User: The target is the universal stress protein UspA from Coriobacteriia: MLYDNIMVPFDGSDSAAAALAEAIRFAKDDPGLTLRIVQIINTEDMVIAKLKSEGPVDTAVPEGMREAFEEVTALASERLHEQIDEMLAGLMNKIVIELLEETNPGSQIVSYAHENNCDLIIMGSRGLGALRGILGSVSNYVLREANVPVLVVKAAE

The starting design is an 84-residue minibinder: GKRPFNAALFSDGELIAVLFEDDDDDDDDDDENYLNYYLTPDGEYYVARPGDDEATPVTPDDDVLAAFAAAREKFEESGLWDLV

Structure prediction before any mutation:
């Protein structure tokens, strides 16, 4: 098999789901393939919203901030598994699911692929009307900066 | 073609090539100097600049033609083309 360590960036979008479905098709054909599903989240807005909803908070108490971060992260992990667990059912492959915090998703995708010796990135794109599948800013960054092959999966539309 | 480029394959057989405009005489803008070229399965070429919302038709020059020929060969040899 030419590819055995595949990264799938996942953001919950329809195009990311299409990319994951394509990667699962590869994985079903090769049980030795490792599938890495990586969601990059920005928890800043989620933590801010949580803290506002709890009423006044003493920002000099670091324990409250840590609890807010832990709760937001746990919710994000739960959401991710709700979205993908059925899709992954029955796979015999090694599956790695990662939730990473970063404000620059493209840079983190490239860094993760390098650090984990991924040999293919499968990711979604945005379709624009009837013309063609124009890459989104994250996918464009990854294409420009990645040192491994990139397969872009077009969402149905 | 000696012009640096990266390429990716779409799941429908379309290709994209990012050509870097690394002209030795142009030295001010070293991280934004690229163009995205698209080659449709029907053989039509399009180009988009960074920040564009839409790609527009283009007649490819020799560098663009060479980039897509190399990209196609690369994806055929790696077996990725056969998977789409």
């Amino acid at each position: 098999m030419l590819y055995d360590n595949i990264m799938v960036p996942f953001d919950g979008s329809d195009s990311a789901a299409a990319a994951l479905a394509e990667a699962i098709r590869f994985a079903k054909d090769d049980p030795g393939l490792t599938l890495r599903i990586v969601q990059i989240i920005n928890t800043e807005d989620m933590v801010i919203a949580k803290l506002k909803s709890e009423g006044p908070v003493d920002t000099a108490v670091p324990e409250g901030m840590r609890e807010a971060f832990e709760e937001v992260t746990a919710l994000a992990s739960e959401r991710l598994h709700e979205q993908i667990d059925e899709m992954l059912a029955g796979l015999m492959n090694k599956i790695v699911i990662e939730l990473l915090e970063e404000t620059n998703p493209g840079s983190q995708i490239v860094s993760y692929a390098h650090e984990n010796n991924c040999d293919l990135i499968i990711m979604g794109s945005r379709g624009l009307g009837a013309l063609r599948g124009i890459l989104g800013s994250v996918s464009n960054y990854v294409l420009r900066e990645a040192n491994v092959p990139v397969l872009v999966v077009k969402a149905a539309e | 073609g000696k012009r640096p480029f990266n390429a990716a394959l779409f799941s429908d057989g379309e290709l994209i090539a990012v050509l870097f405009e690394d002209d030795d005489d142009d030295d001010d803008d070293d991280d934004e100097n690229y163009l995205n070229y698209y080659l449709t399965p029907d053989g039509e070429y399009y180009v988009a600049r960074p920040g564009d919302d839409e790609a527009t038709p283009v007649t490819p020059d020799d560098d663009v033609l060479a980039a897509f020929a190399a990209a196609r060969e690369k994806f055929e040899e790696s077996g990725l083309w056969d998977l789409v």

How does it sit?

Model: Binder Leu9 and Ser11 form backbone hydrogen bonds with the target strand carrying Val150 and Val152. Binder Ala8, Phe10 and Ile16 cover a hydrophobic patch including target Leu135 and Leu143, while binder Asp12 and Glu14 form salt bridges with target Lys154. Binder Leu80 nestles among target Tyr3, Phe26, Leu120 and Leu151. All structures, and each mutation's effect on binding, are computed rather than measured.

User: What does S11Q do to the binder?

Model: It scores far below the start. The loop serine lies against target Val153 and bonds to the backbones of Val152 and Lys154. With glutamine, no reliable complex emerges, perhaps because the longer side chain lacks room.

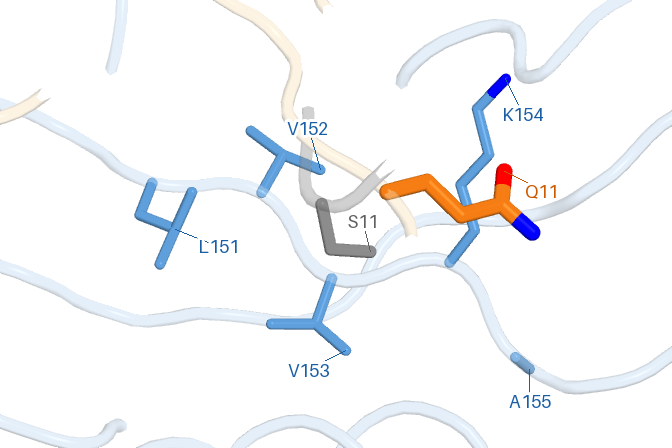
S11Q is overlaid on the earlier pose near target Val152 and Val153, with the old side chain gray, the new orange and target residues blue. Throughout, dashed lines are the polar contacts of just the one model drawn; the description keeps to bonds found in a majority of the models.

User: And L80P?

Model: The calculation strongly disfavors it and cannot place the binder with confidence. Proline probably fills the hydrophobic pocket around target Phe26 poorly, and may also distort the binder's loop.

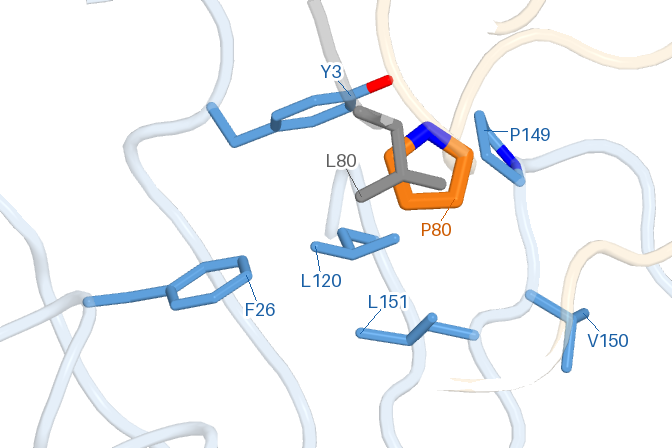
L80P is laid onto the earlier pose beside target Tyr3, Phe26 and Leu151.

User: What about S11Y?

Model: It is predicted to bind far worse than the start, with no dependable pose. As with glutamine, extra bulk may obstruct backbone pairing with target Val152.

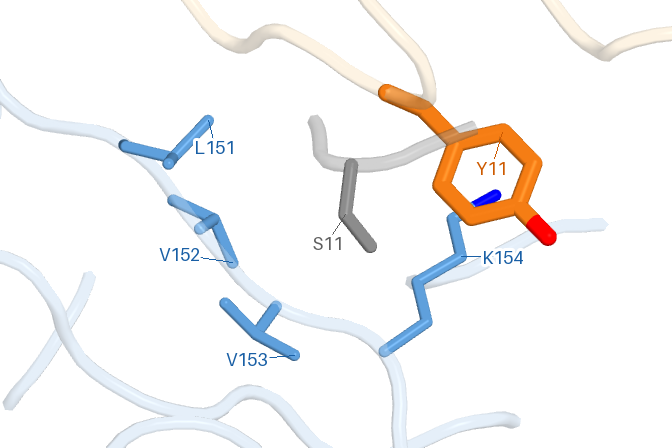
S11Y is superimposed on the earlier pose along target Leu151 to Lys154.

User: How do A8F, Y46Q and S78L fare together?

Model: This design scores below the start. On the binder's first strand, Phe8 adds contacts with target Leu128, Val142 and Val152. Binder position 46 has no steady contact either way, and helical Leu78 holds target Tyr3 through a backbone bond while touching Pro149. However, binder Phe10 loses target Leu135, and binder Val84 loses target Leu151. The new packing may come at the expense of the old, though no single mutation can be blamed.

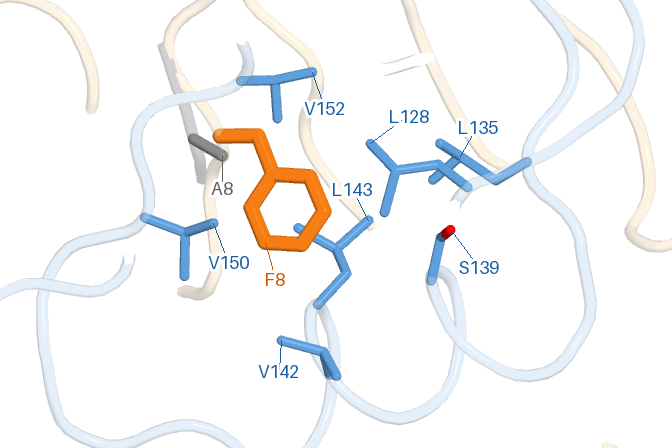
A8F appears among target Leu128, Val142, Leu143 and Val152.

User: And A8K, A55F and L83I?

Model: They are computed to be highly unfavorable, leaving the placement uncertain. Originally, binder Ala8 faces target Leu143 and Val150, binder Ala55 grazes target Leu131 and Ile134, and binder Leu83 rests on target Phe26. Burying lysine's charge could be costly, but its effect is not isolated.

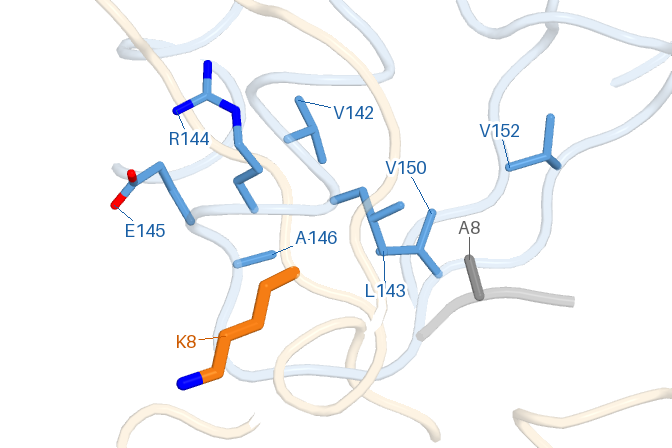
A8K is overlaid on the earlier pose near target Leu143 and Val150.

User: What happens with F10H, I16V and L80E?

Model: Predicted binding is far worse, and no convincing arrangement appears. All three original side chains meet hydrophobic surface, including target Leu135, Leu143 and Phe26. Smaller or more polar replacements plausibly cover it less well.

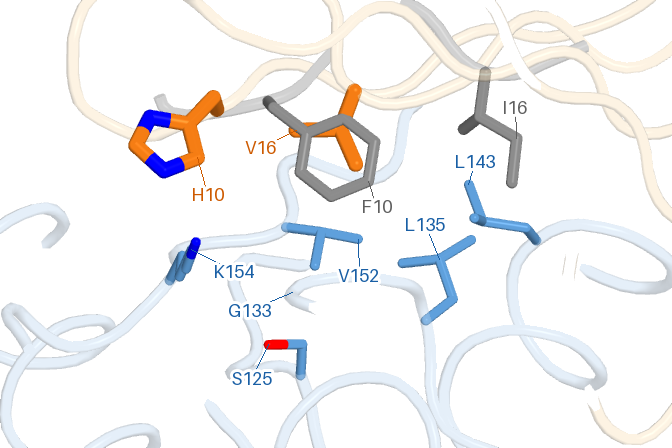
F10H and I16V are shown with target Leu135, Leu143 and Val152.

User: What about D53L alone?

Model: It is disfavored relative to the start. The loop aspartate only brushes target Ile134. Leucine gains a backbone hydrogen bond with target Gly133, but binder Val18 loses target Arg144, possibly a poor exchange.

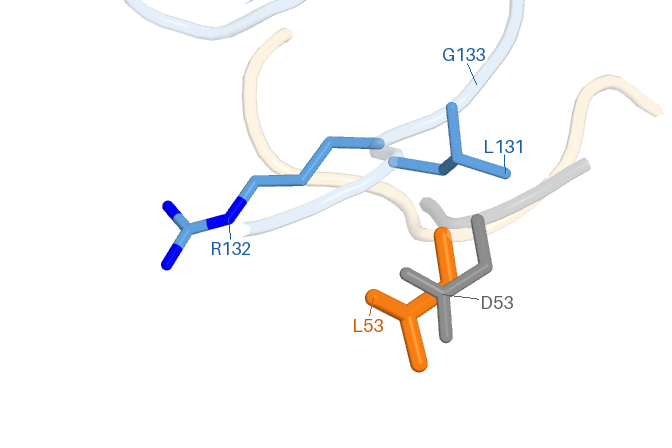
D53L is drawn beside target Leu131, Arg132 and Gly133.

User: And L9Y?

Model: It scores far below the start, which remains the working design. The leucine pairs with the target strand and leans on target Leu151. Tyrosine yields no trustworthy pose, suggesting that its larger, polar-tipped ring fits badly.

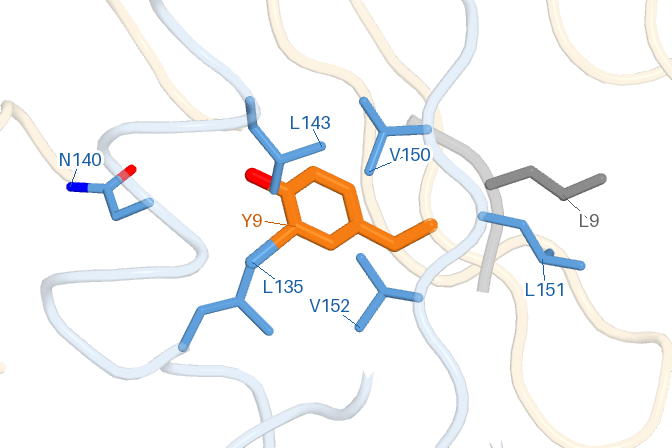
L9Y is shown with target Val150, Leu151 and Val152.

User: What does A17V do?

Model: The calculation favors it over the start, and it becomes the working design. Neither residue at this position on the binder's second strand touches the target steadily, so contacts do not explain the gain. Valine's preference for strands might help.

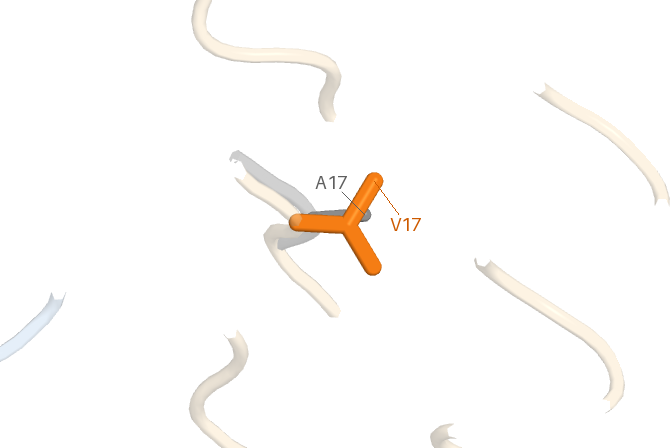
A17V is shown with no target residue close enough to draw.

User: What if F10Y is added?

Model: It scores about level with the working design and is not kept. The loop's ring still meets target Val152 and Lys154 but leaves Leu135, while binder Leu83 picks up target Leu2.

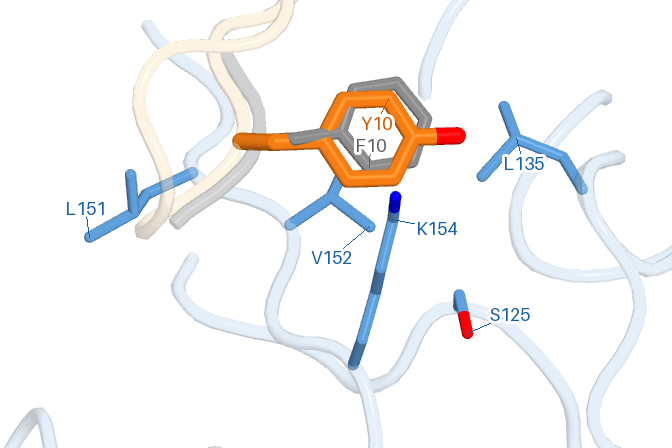
F10Y appears near target Leu135, Val152 and Lys154.

User: And S11A?

Model: It is predicted to bind better, and joins A17V in the working design. Alanine keeps the backbone bond with target Val152, though it gives up Val153, and binder Asp12 no longer packs against target Lys154. Those losses do not explain the gain, but alongside glutamine and tyrosine, the result suggests a tight site suited to a small residue.

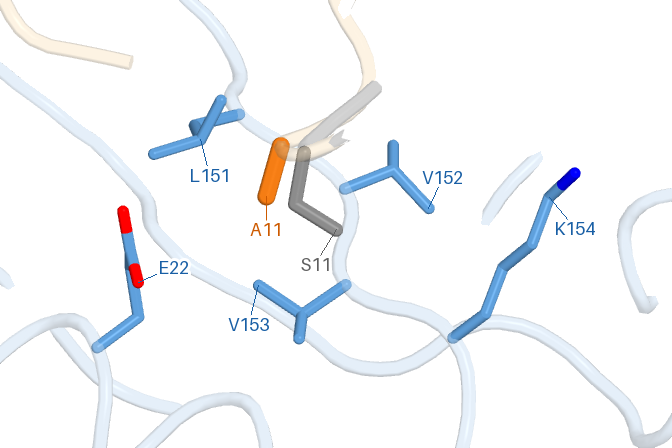
S11A is drawn with target Glu22, Val152 and Val153.

User: How about L15S, R49G and D63E?

Model: Together they are computed to be unfavorable. None of these positions contacts the target steadily, before or after, so the effect is probably indirect. Despite some gains by binder Ala11 and Val17, binder Glu14 loses its salt bridge to target Lys154, and binder Ile16 leaves target Leu135 and Leu143.

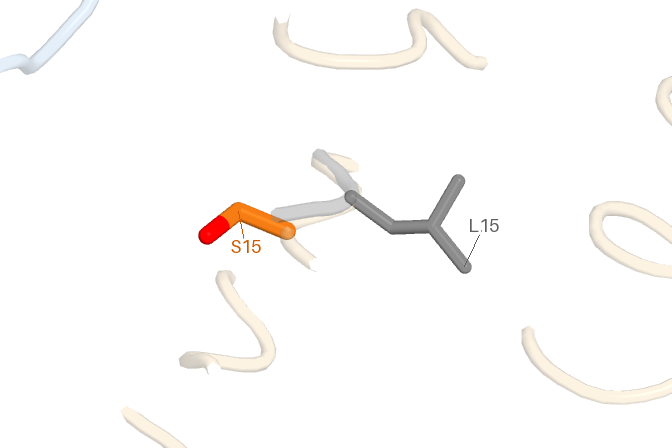
L15S is shown with the old binder laid onto the new pose and no target residue within drawing range.

User: What about L9I, I16Y and V18G?

Model: This design scores far below the working design. In the binder's strands, Ile9 loses the bond to target Val150 and the packing on Leu151, while glycine abandons target Leu143 and Arg144. Binder Tyr16 gains a hydrogen bond to target Asn140, but binder Tyr34 loses its own. Reduced pairing and packing probably outweigh the additions.

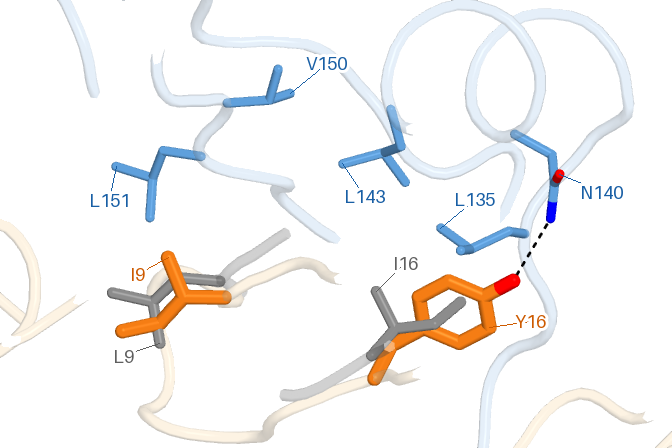
L9I and I16Y appear with target Asn140, Leu143 and Leu151.

User: And E54D?

Model: Predicted binding is essentially unchanged, so the working design stays. The loop glutamate skims target Leu131 and Ile134, and aspartate skims only Ile134. Shortening such a peripheral side chain seems to matter little.

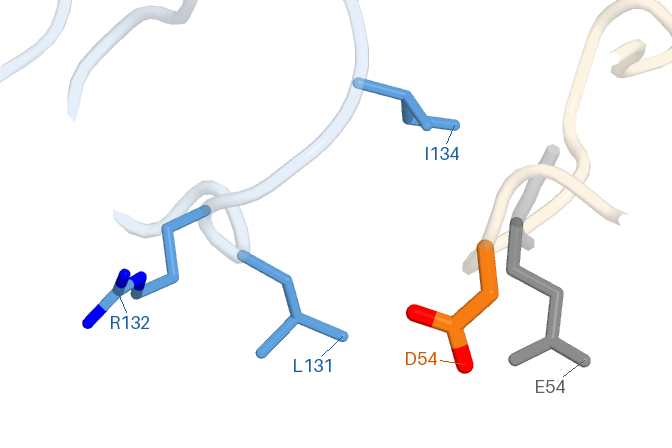
E54D is shown near target Leu131 and Ile134.

User: What do L9F, D29N and V84A do?

Model: They are heavily disfavored by the calculation. Binder positions 9 and 84 both lose target Leu151, and position 9 also loses its bond to target Val150. Binder position 29 has no steady contact either way. The pose shifts, and binder Asp12 loses its salt bridge to target Lys154. This fits a preference for leucine at 9 without isolating it.

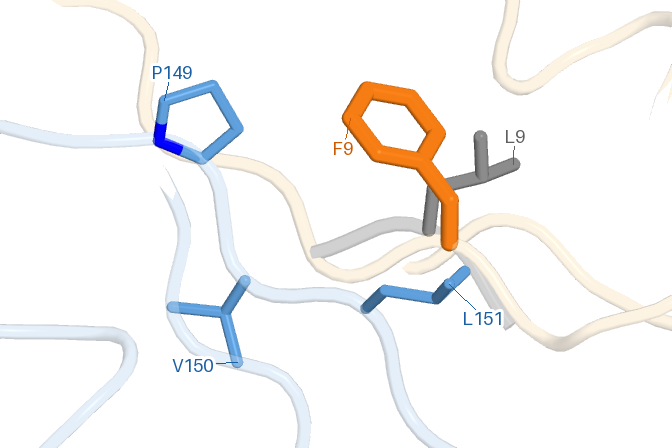
L9F is drawn beside target Pro149, Val150 and Leu151.

User: And F10Y, L15S and S78D?

Model: This combination scores above the working design and is carried forward. In a shifted pose, binder Tyr10 trades target Leu135 for a hydrogen bond to the Gly133 backbone. Binder Ser15 bonds to target Lys154, where leucine had no steady contact. Binder Asp78 keeps only the backbone bond to target Tyr3 and adds packing on Pro149. Meanwhile, binder Leu9 loses its bond to target Val150, and binder Glu14 its salt bridge. F10Y alone is neutral in an earlier design, and L15S appears in a disfavored set, so no one mutation earns the credit.

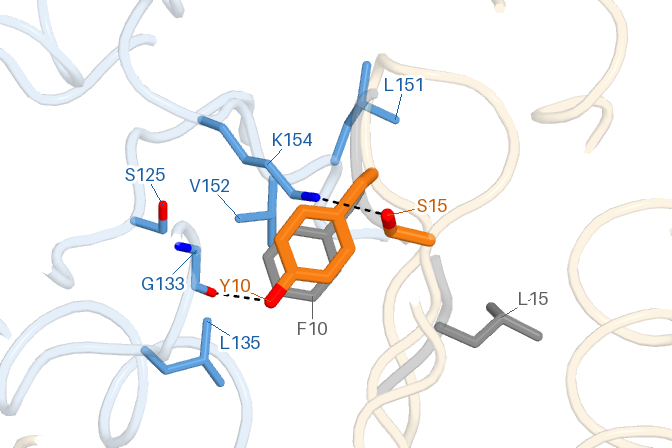
F10Y and L15S appear with target Gly133, Val152 and Lys154.

User: Which design is best overall?

Model: The one carrying F10Y, S11A, L15S, A17V and S78D: GKRPFNAALYADGESIVVLFEDDDDDDDDDDENYLNYYLTPDGEYYVARPGDDEATPVTPDDDVLAAFAAAREKFEEDGLWDLV

It is predicted to bind far better than the start, with a confidently modelled interface. Binder Val17 now reaches target Leu135, binder Tyr38 covers target Leu131, Ile134 and Leu135, and binder Asp53 forms a salt bridge with target Arg126.

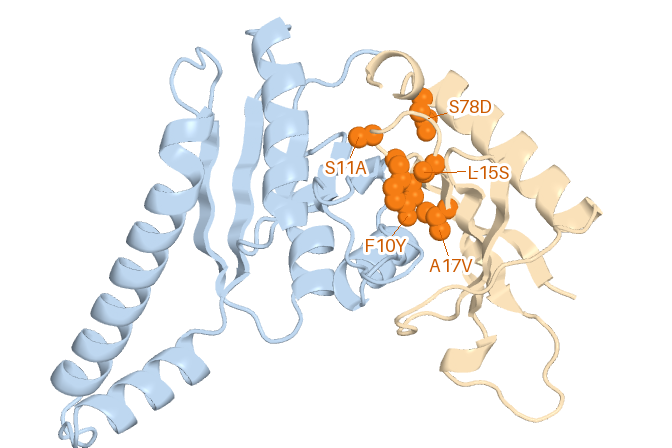
The whole final complex shows the target in pale blue, the binder in pale orange and the mutated side chains as orange spheres.

User: What does this target want from a binder?

Model: The predictions favor backbone pairing with target Val152, supported by binder leucine at 9, an aromatic ring at 10 and a small residue, preferably alanine, at 11. They favor valine at binder 17 and hydrophobic cover for target Leu135 and Leu143, with binder Leu80 and Leu83 around target Tyr3 and Phe26. Polar partners, here binder Asp12 and Ser15, suit target Lys154. On the binder, they disfavor bulk at 11, tyrosine at 9, proline at 80 and leucine at 53. Charges at 8 or 80 also look best avoided, though that evidence comes only from combined mutations.